Designing a nanobody against ApaG

A protein surface built largely from beta strands poses an awkward chemical problem. Nonpolar patches lie among charged side chains and backbone groups, so a binder must cover the former while compensating the latter for any water it displaces. The target here was Protein ApaG from Chromobacterium violaceum, and the binder was a 123-residue nanobody.

Target sequence: MADKLYQMEVQAEPQYVAEQSSVANDVYVFAYRVRITNTGSEPAQLISRHWIITDANQQVQEVRGMGVVGEQPHLDPGQVFEYSSAAHITTPYGSMKGAYQMMADDGRRFEASIPEMTLVAPRVLH

Starting binder: EVQLLESGGGEVQPGGSLRLSCAASGFSQDIGIMSWYRQAPGKQREWVSVIWGDGFTFYAESVKGRFTISRDNAKNTLYLQMSSLRAEDTAVYYCAKLVFPNEDGNLMDRVYWGQGTLVTVKP

The predicted pose of the binder on its target:
């Protein structure tokens, strides 16, 4: 009948967190909210994450780990999982992008791309 | 010696209200970025709400407009005010704190969990 579709939609939204940041120490903290929707036809589980964090000096840091926020959420078609976390960089600008590694219930592996977030700390005049 | 202790759970009728508390100890002076999660019987744990610093809160769509997260930094206590409760809100509610791991961690990946407090909304 219809072919299987292995697909997640990912929305990611950053927010600068001034109270957790220290401009004097070059620590810029960004919260981010993620919303993951199974837009495919197959139930699947988030297994791991891969984040690529780039600062204004073109320094690239990669983070890989199992799950998100201590969970490996399972999503039926149409189901949504949301979470929030944070990252820090040493410059007031940067970006984050990446992917989640998914495993469908039928054993097929696929990636869910995380759209690039631009990280911008507000300018503060002295 | 890090501890998160939830309280305030109990039984309530549909449409009722409860206020959950989470006392944090053993952390630094600010309670940082904290969240509520819940786990209904037979389901996986799901995120409910997060509070960032003093300015921002986010809510899962299923609770938006009904639940309010807040904190009292002087008491190192996180709150969840729940109103218009429904049967599907029945769950064990967990307080969680995310922190940056050691010096090489650029993501807030370490999670501390409380023991949970049960909320039952009667049918």
């Amino acid at each position: 009948m219809a072919d299987k579709l292995y697909q997640m939609e990912v929305q990611a939204e950053p927010q600068y967190v001034a109270e957790q940041s220290s401009v004097a120490n070059d620590v810029y903290v960004f919260a981010y909210r993620v919303r993951i929707t199974n837009t495919g036809s197959e139930p699947a589980q988030l297994i791991s994450r891969h984040w690529i964090i780039t600062d204004a000096n073109q320094q690239v840091q990669e983070v890989r780990g199992m799950g998100v926020v201590g969970e490996q959420p399972h999503l039926d078609p149409g189901q949504v999982f949301e979470y929030s976390s944070a990252a820090h960089i040493t410059t007031p600008y940067g970006s984050m992008k990446g992917a989640y590694q998914m495993m469908a219930d039928d054993g097929r592996r696929f990636e869910a791309s995380i759209p690039e977030m631009t990280l911008v700390a507000p300018r503060v005049l002295h | 010696e890090v501890q998160l202790l939830e309280s305030g759970g109990g039984e309530v009728q549909p449409g009722g209200s409860l206020r959950l508390s989470c006392a944090a100890s053993g952390f630094s002076q600010d309670i940082g970025i904290m969240s509520w999660y819940r786990q209904a019987p037979g389901k996986q744990r799901e995120w409910v709400s997060v509070i960032w610093g003093d300015g921002f809160t986010f809510y899962a769509e299923s609770v938006k407009g009904r639940f309010t997260i807040s904190r009292d930094n002087a008491k190192n206590t996180l709150y969840l005010q729940m109103s218009s409760l429904r049967a599907e809100d029945t769950a064990v509610y967990y307080c969680a704190k995310l922190v940056f791991p050691n010096e090489d961690g650029n993501l807030m990946d370490r999670v501390y969990w409380g023991q949970g407090t049960l909320v039952t909304v009667k049918p």

Every structure and outcome below reflects a computational prediction of the interface, not a laboratory measurement. Numbering is sequential along each chain and follows no antibody scheme. Residues belong to the binder unless assigned to the target. Each trial modified the working design, meaning the best one so far.

1. The replacement p.Gly53Arg put a long cationic side chain into CDR2, the second binding loop. The starting binder had no reliable docking position, so the partners of Gly53 were unknown. Predicted affinity fell, and the replacement was dropped. The variant could not be placed reliably either.

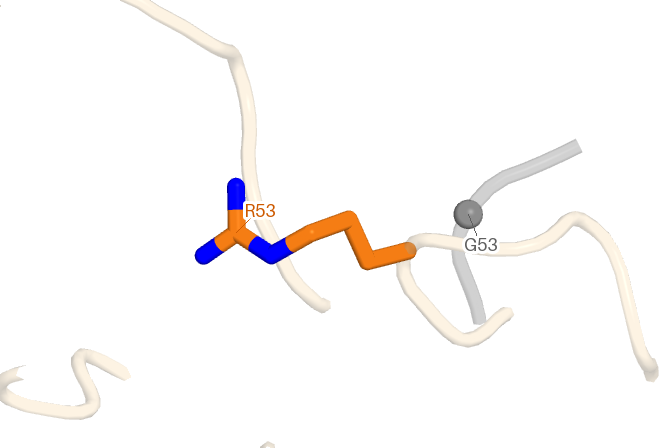
The p.Gly53Arg site, with the old binder laid onto the new pose, the old side chain gray, the new one orange and no target residue (otherwise blue) near enough to draw. Only one of the repeated predictions is pictured each time, with dashes for its possible hydrogen bonds; the text goes by what most predictions agree on, which may be fewer bonds.

2. In p.Trp52Gln/p.Phe56Asn, two CDR2 aromatics with unknown partners became amides. The binder appeared in the model to bind less tightly. Lost nonpolar surface may have mattered, but neither replacement was tested alone.

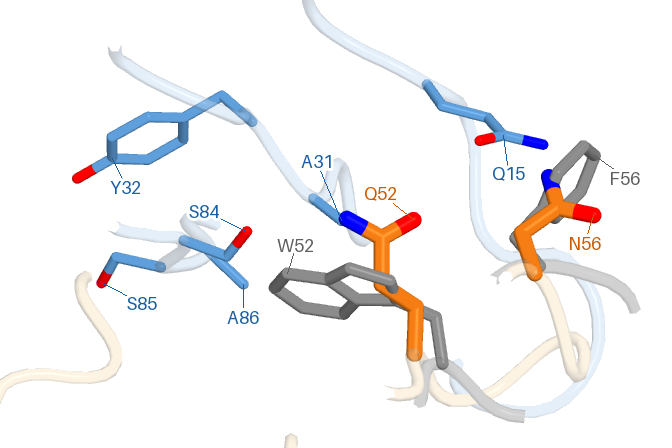
The p.Trp52Gln/p.Phe56Asn sites with target Gln15, Ala31, Tyr32 and Ser84 to Ala86.

3. The pair p.Trp52Leu/p.Phe100Pro removed aromatic rings from CDR2 and CDR3, neither with established contacts. The variant was predicted to be a weaker binder than the working design. Its placement stayed uncertain, leaving the cause open.

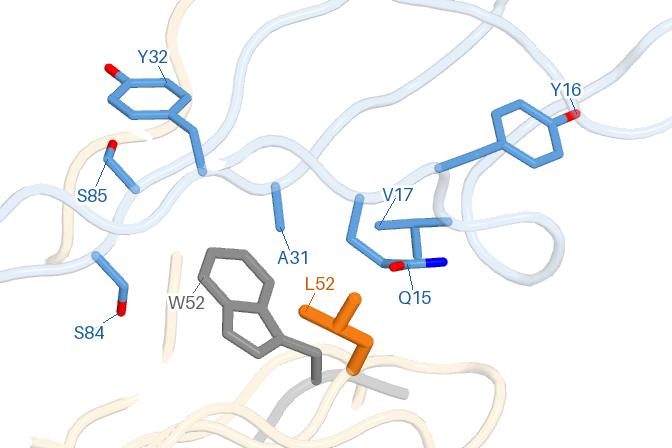
The p.Trp52Leu site with target Gln15 to Val17, Ala31, Tyr32, Ser84 and Ser85.

4. Through p.Gly53Glu/p.Phe56His, CDR2 received an acid and a more polar ring at positions with undefined partners. Computed affinity fell. No dependable interface emerged to explain why.

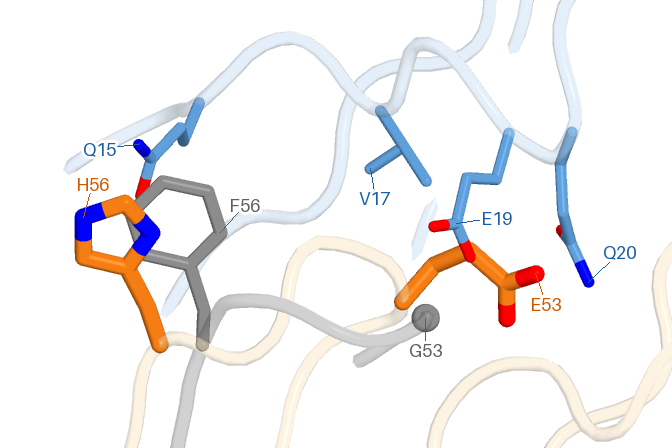
The p.Gly53Glu/p.Phe56His sites with target Gln15, Val17, Glu19 and Gln20.

5. In CDR3, p.Phe100Met/p.Asn106Ser exchanged a ring for a flexible chain and an amide for a hydroxyl, again without known contacts. Modelled binding appeared looser, and the two effects could not be separated.

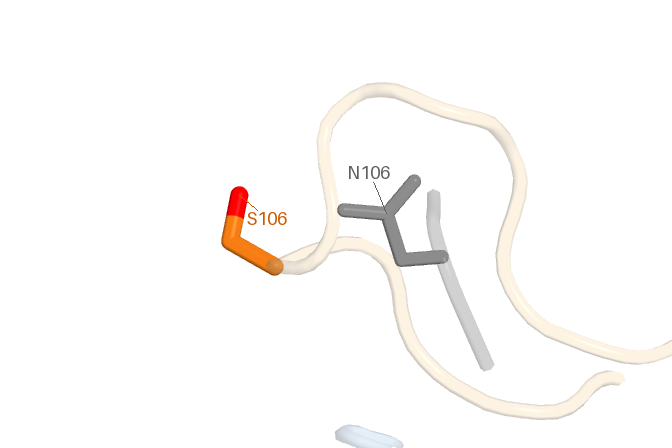
The p.Asn106Ser site, with the old binder overlaid on the new pose and no target residue within drawing range.

6. The single replacement p.Phe100Thr put a small, polar, branched residue where the ring had been. The variant was expected to bind more weakly than the working design. Neither could be docked with confidence, but the result suggested that the ring was useful.

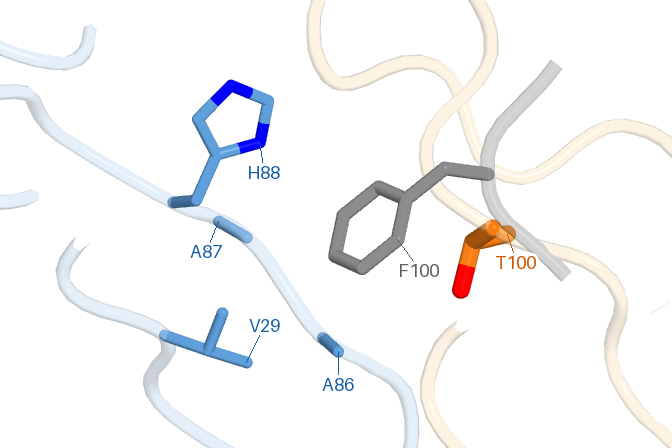
The p.Phe100Thr site with target Val29 and Ala86 to His88.

7. With p.Asp109Tyr, a CDR3 carboxylate of unknown role became a neutral aromatic. Predicted affinity probably fell, and Asp109 was retained. There were no trustworthy contacts to interpret.

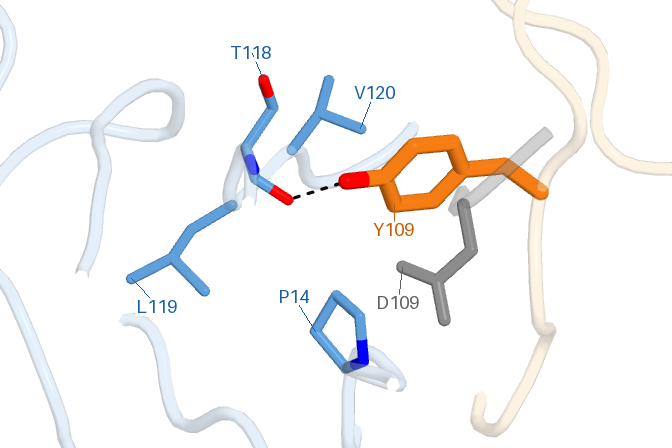
The p.Asp109Tyr site, with the old binder overlaid on the new pose, beside target Pro14 and Thr118 to Val120.

8. The replacement p.Phe100Gln offered an amide in place of the ring, whose partners were still undefined. The binder appeared to hold less tightly in the prediction. As with threonine, a polar, nonaromatic side chain seemed a poor substitute.

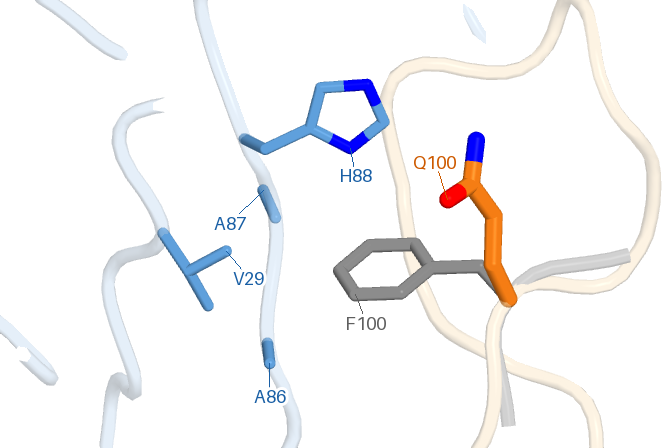
The p.Phe100Gln site with target Val29 and Ala86 to His88.

9. The pair p.Val50Glu/p.Leu107Trp added charge to CDR2 and bulk to CDR3, replacing aliphatic residues with no assigned contacts. The variant was computed to be a weaker binder than the working design. Either replacement could have been responsible.

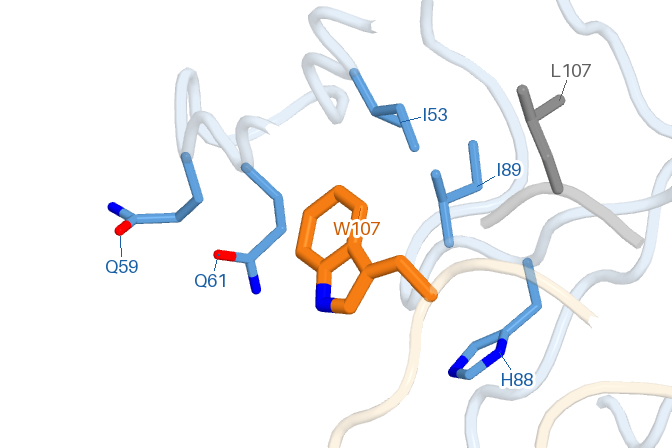
The p.Leu107Trp site, with the old binder overlaid on the new pose, beside target Ile53, Gln59, Gln61, His88 and Ile89.

10. Through p.Trp52Lys, an indole with unknown partners became a flexible cation. Predicted affinity fell, leaving the starting binder as the working design. Docking remained uncertain, although every variant lacking Trp52 had fared worse, suggesting a need for its ring.

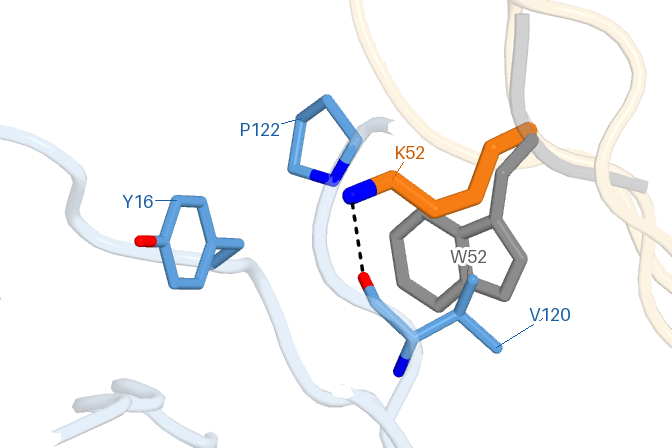
The p.Trp52Lys site, with the old binder overlaid on the new pose, beside target Tyr16, Val120 and Pro122.

11. The replacement p.Phe58Trp enlarged a CDR2 aromatic that had no established contacts. The binder appeared in the model to bind far more tightly and became the working design. It now had a defined pose, with Trp58 lying against target Glu13, Gln15, Ala31, Tyr32 and Arg33. The broader indole probably covered the small alanine and the neighbouring side-chain stems better than a phenyl ring could.

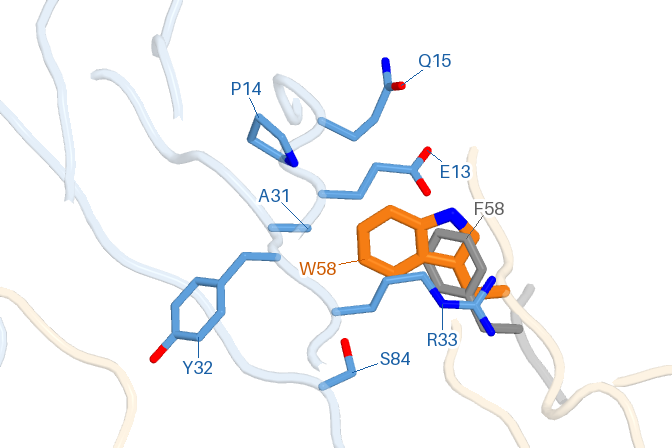
The p.Phe58Trp site with target Glu13 to Gln15, Ala31 to Arg33 and Ser84.

12. Next, p.Trp58Glu put an acid in place of the indole covering that patch. The variant was predicted to be weaker than the working design, so Trp58 stayed. Glu58 formed a salt bridge with target Arg33 but sat near the like charge of target Glu13. The ion pair apparently could not offset repulsion and lost packing, even with new hydrogen bonds elsewhere.

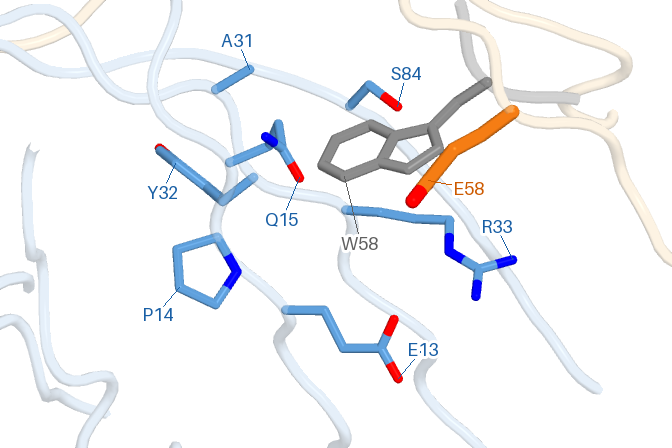
The p.Trp58Glu site with target Glu13 to Gln15, Ala31 to Arg33 and Ser84.

13. The pair p.Gly53Pro/p.Asn102Thr altered a glycine that grazed target Glu19 and Gln20 and a CDR3 asparagine without a lasting partner. Computed affinity fell, and both were discarded. Pro53 rested on target Gln20, while Thr102 found no steady contact. Elsewhere, Asp54 lost its backbone hydrogen bond to target Glu19, and Lys64 approached the like charge of target Arg33. Either shift may have contributed.

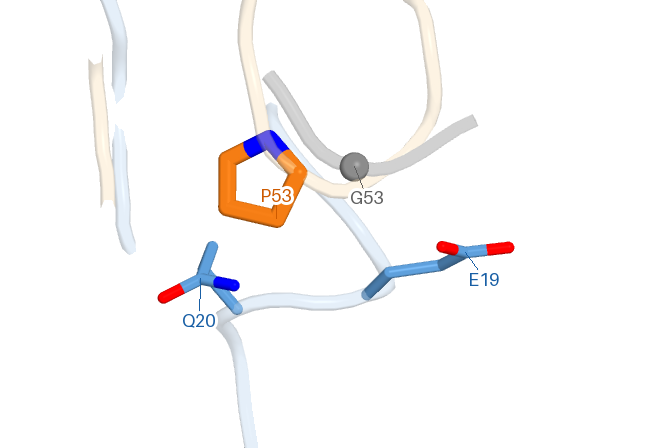
The p.Gly53Pro site with target Glu19 and Gln20.

14. In p.Gly53Pro/p.Leu107Val, the same proline accompanied shortening of a leucine that touched target Tyr32, Trp51, Ile53, Val63 and Ala87. Modelled binding appeared about as tight, and the working design was unchanged. Val107 reached only target Val63, Pro53 again met target Gln20, and Trp52 gained packing against target Gln20 and Val29. Gains may have balanced losses. The bond to target Glu19 disappeared here too, so its loss alone was unlikely to explain the preceding result.

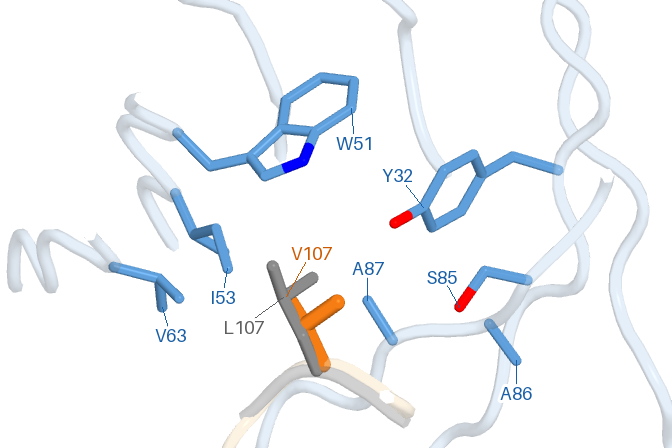
The p.Leu107Val site with target Tyr32, Trp51, Ile53, Val63 and Ser85 to Ala87.

15. The pair p.Asp54Gly/p.Asn106Pro changed two residues that hydrogen-bonded through their backbones, Asp54 to target Glu19 and Asn106 to target His88. Asn106 also touched target Gln61. The variant was predicted to be a stronger binder, and both replacements were carried forward. The backbone bonds survived, while Pro106 contacted target Ile53, Gln61 and Val63. Its nonpolar ring plausibly suited this patch and stiffened the loop, although Gly54 may also have contributed.

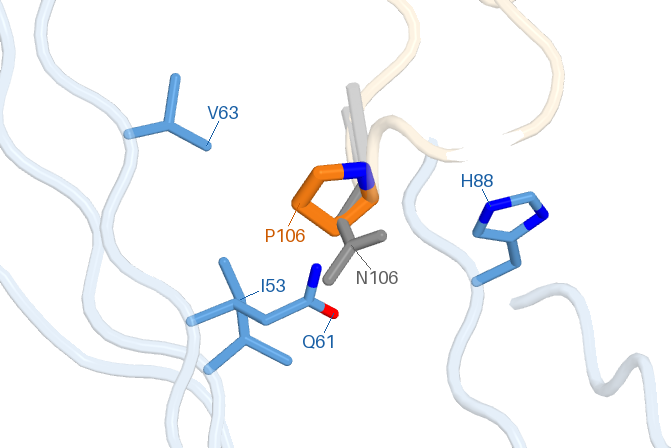
The p.Asn106Pro site with target Ile53, Gln61, Val63 and His88.

16. The replacement p.Met108Ile introduced branching at a CDR3 residue that touched target Ala86 and made backbone hydrogen bonds to target Ser85 and Ala86. Predicted affinity held steady, and Met108 stayed. Ile108 touched target Val29 and Ala86 to His88, keeping only the Ala86 bond. CDR1 gained contacts with target Gln20, but packing against target Ala31, Val69 and His74 was lost elsewhere, suggesting an even trade.

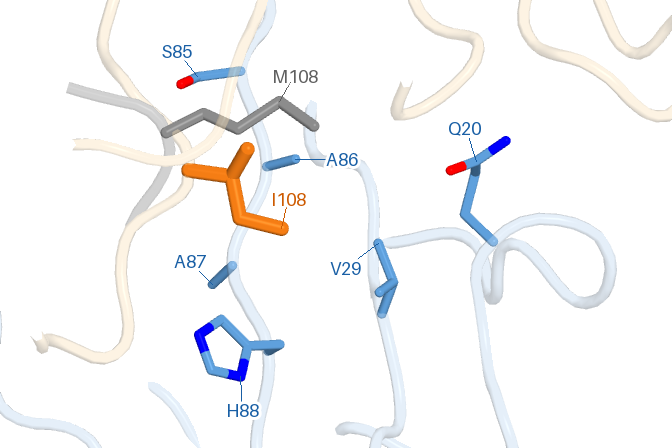
The p.Met108Ile site with target Gln20, Val29 and Ser85 to His88.

17. In CDR1, p.Ile33Phe put a ring where isoleucine had rested on target Ser85. The binder appeared to bind far more tightly in the prediction and became the working design. Phe33 spanned target Ser84, Ser85 and Ala86, whose small side chains probably let a flat ring approach the strand closely. Phe56 also gained packing against target Val17 and Ala31, and Trp113 bonded to the backbone of target Val69, although Tyr37 and Trp52 lost some packing.

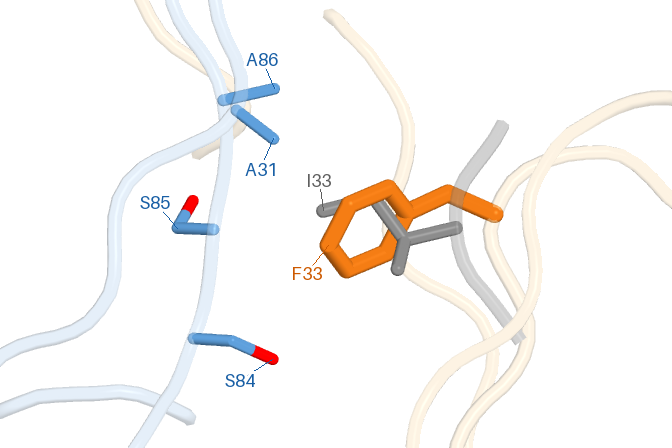
The p.Ile33Phe site with target Ala31 and Ser84 to Ala86.

18. The pair p.Gly54Arg/p.Phe100Tyr altered the glycine bonded to target Glu19 and the ring lying on target Ala86, Ala87 and His88. The variant was expected to bind much like the working design and was not adopted. Arg54 kept the backbone bond without forming a salt bridge. Tyr100 still covered both alanines and hydrogen-bonded to target His88, while Pro106 lost contact with target Ile53. Preserving the backbone bond and the ring may explain the tolerance.

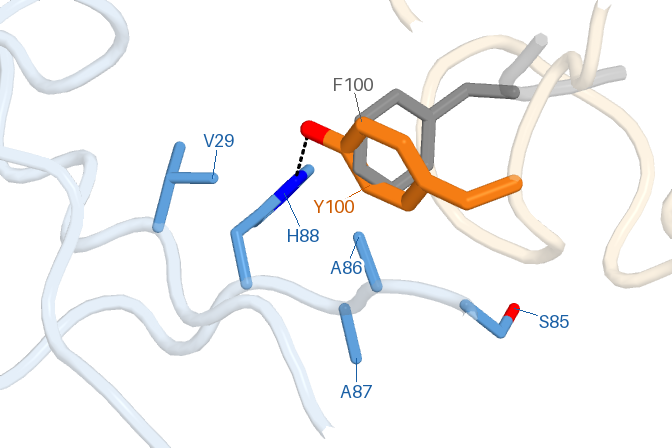
The p.Phe100Tyr site with target Val29 and Ser85 to His88.

The best design came from trial 17 and carried p.Ile33Phe/p.Asp54Gly/p.Phe58Trp/p.Asn106Pro. It had a confidently modelled interface and was predicted to bind far better than the starting binder.

Final binder: EVQLLESGGGEVQPGGSLRLSCAASGFSQDIGFMSWYRQAPGKQREWVSVIWGGGFTWYAESVKGRFTISRDNAKNTLYLQMSSLRAEDTAVYYCAKLVFPNEDGPLMDRVYWGQGTLVTVKP

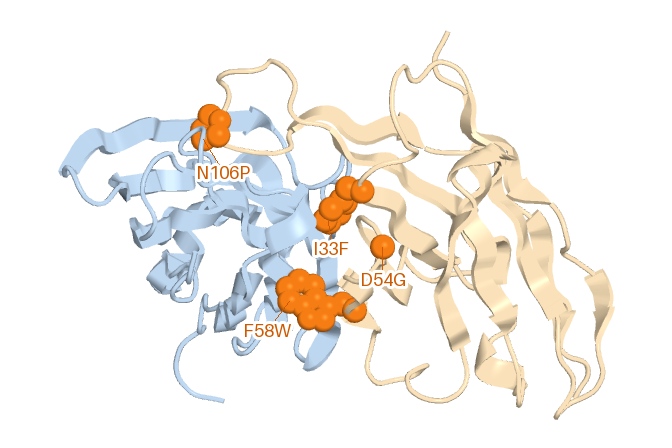
The final complex, with the target pale blue, the binder pale orange and side chains differing from the start as orange spheres.

Overall, the predictions favored aromatic side chains over the target's small strand residues. The clearest cases were Trp58 near target Ala31 and Phe33 across target Ser84 to Ala86, with Trp47, Trp52, Phe56 and Phe100 extending that cover. Nonpolar Pro106 and Leu107 occupied the patch around target Ile53 and Val63. Backbone hydrogen bonds tied binder positions 54, 106 and 108 to target Glu19, His88 and Ala86, respectively, and persisted with different side chains there. Arg45 and Asp109 supplied complementary charges for target Glu71 and Arg49.

The predictions disfavored an acid at binder position 58. Less securely, since those trials lacked a settled pose, they also disfavored charge at 53, nonaromatic residues at 52 or 100, and probably tyrosine in place of Asp109. What they favored was broader packing that preserved the backbone pairing, since contacts gained at the expense of others often brought no predicted benefit.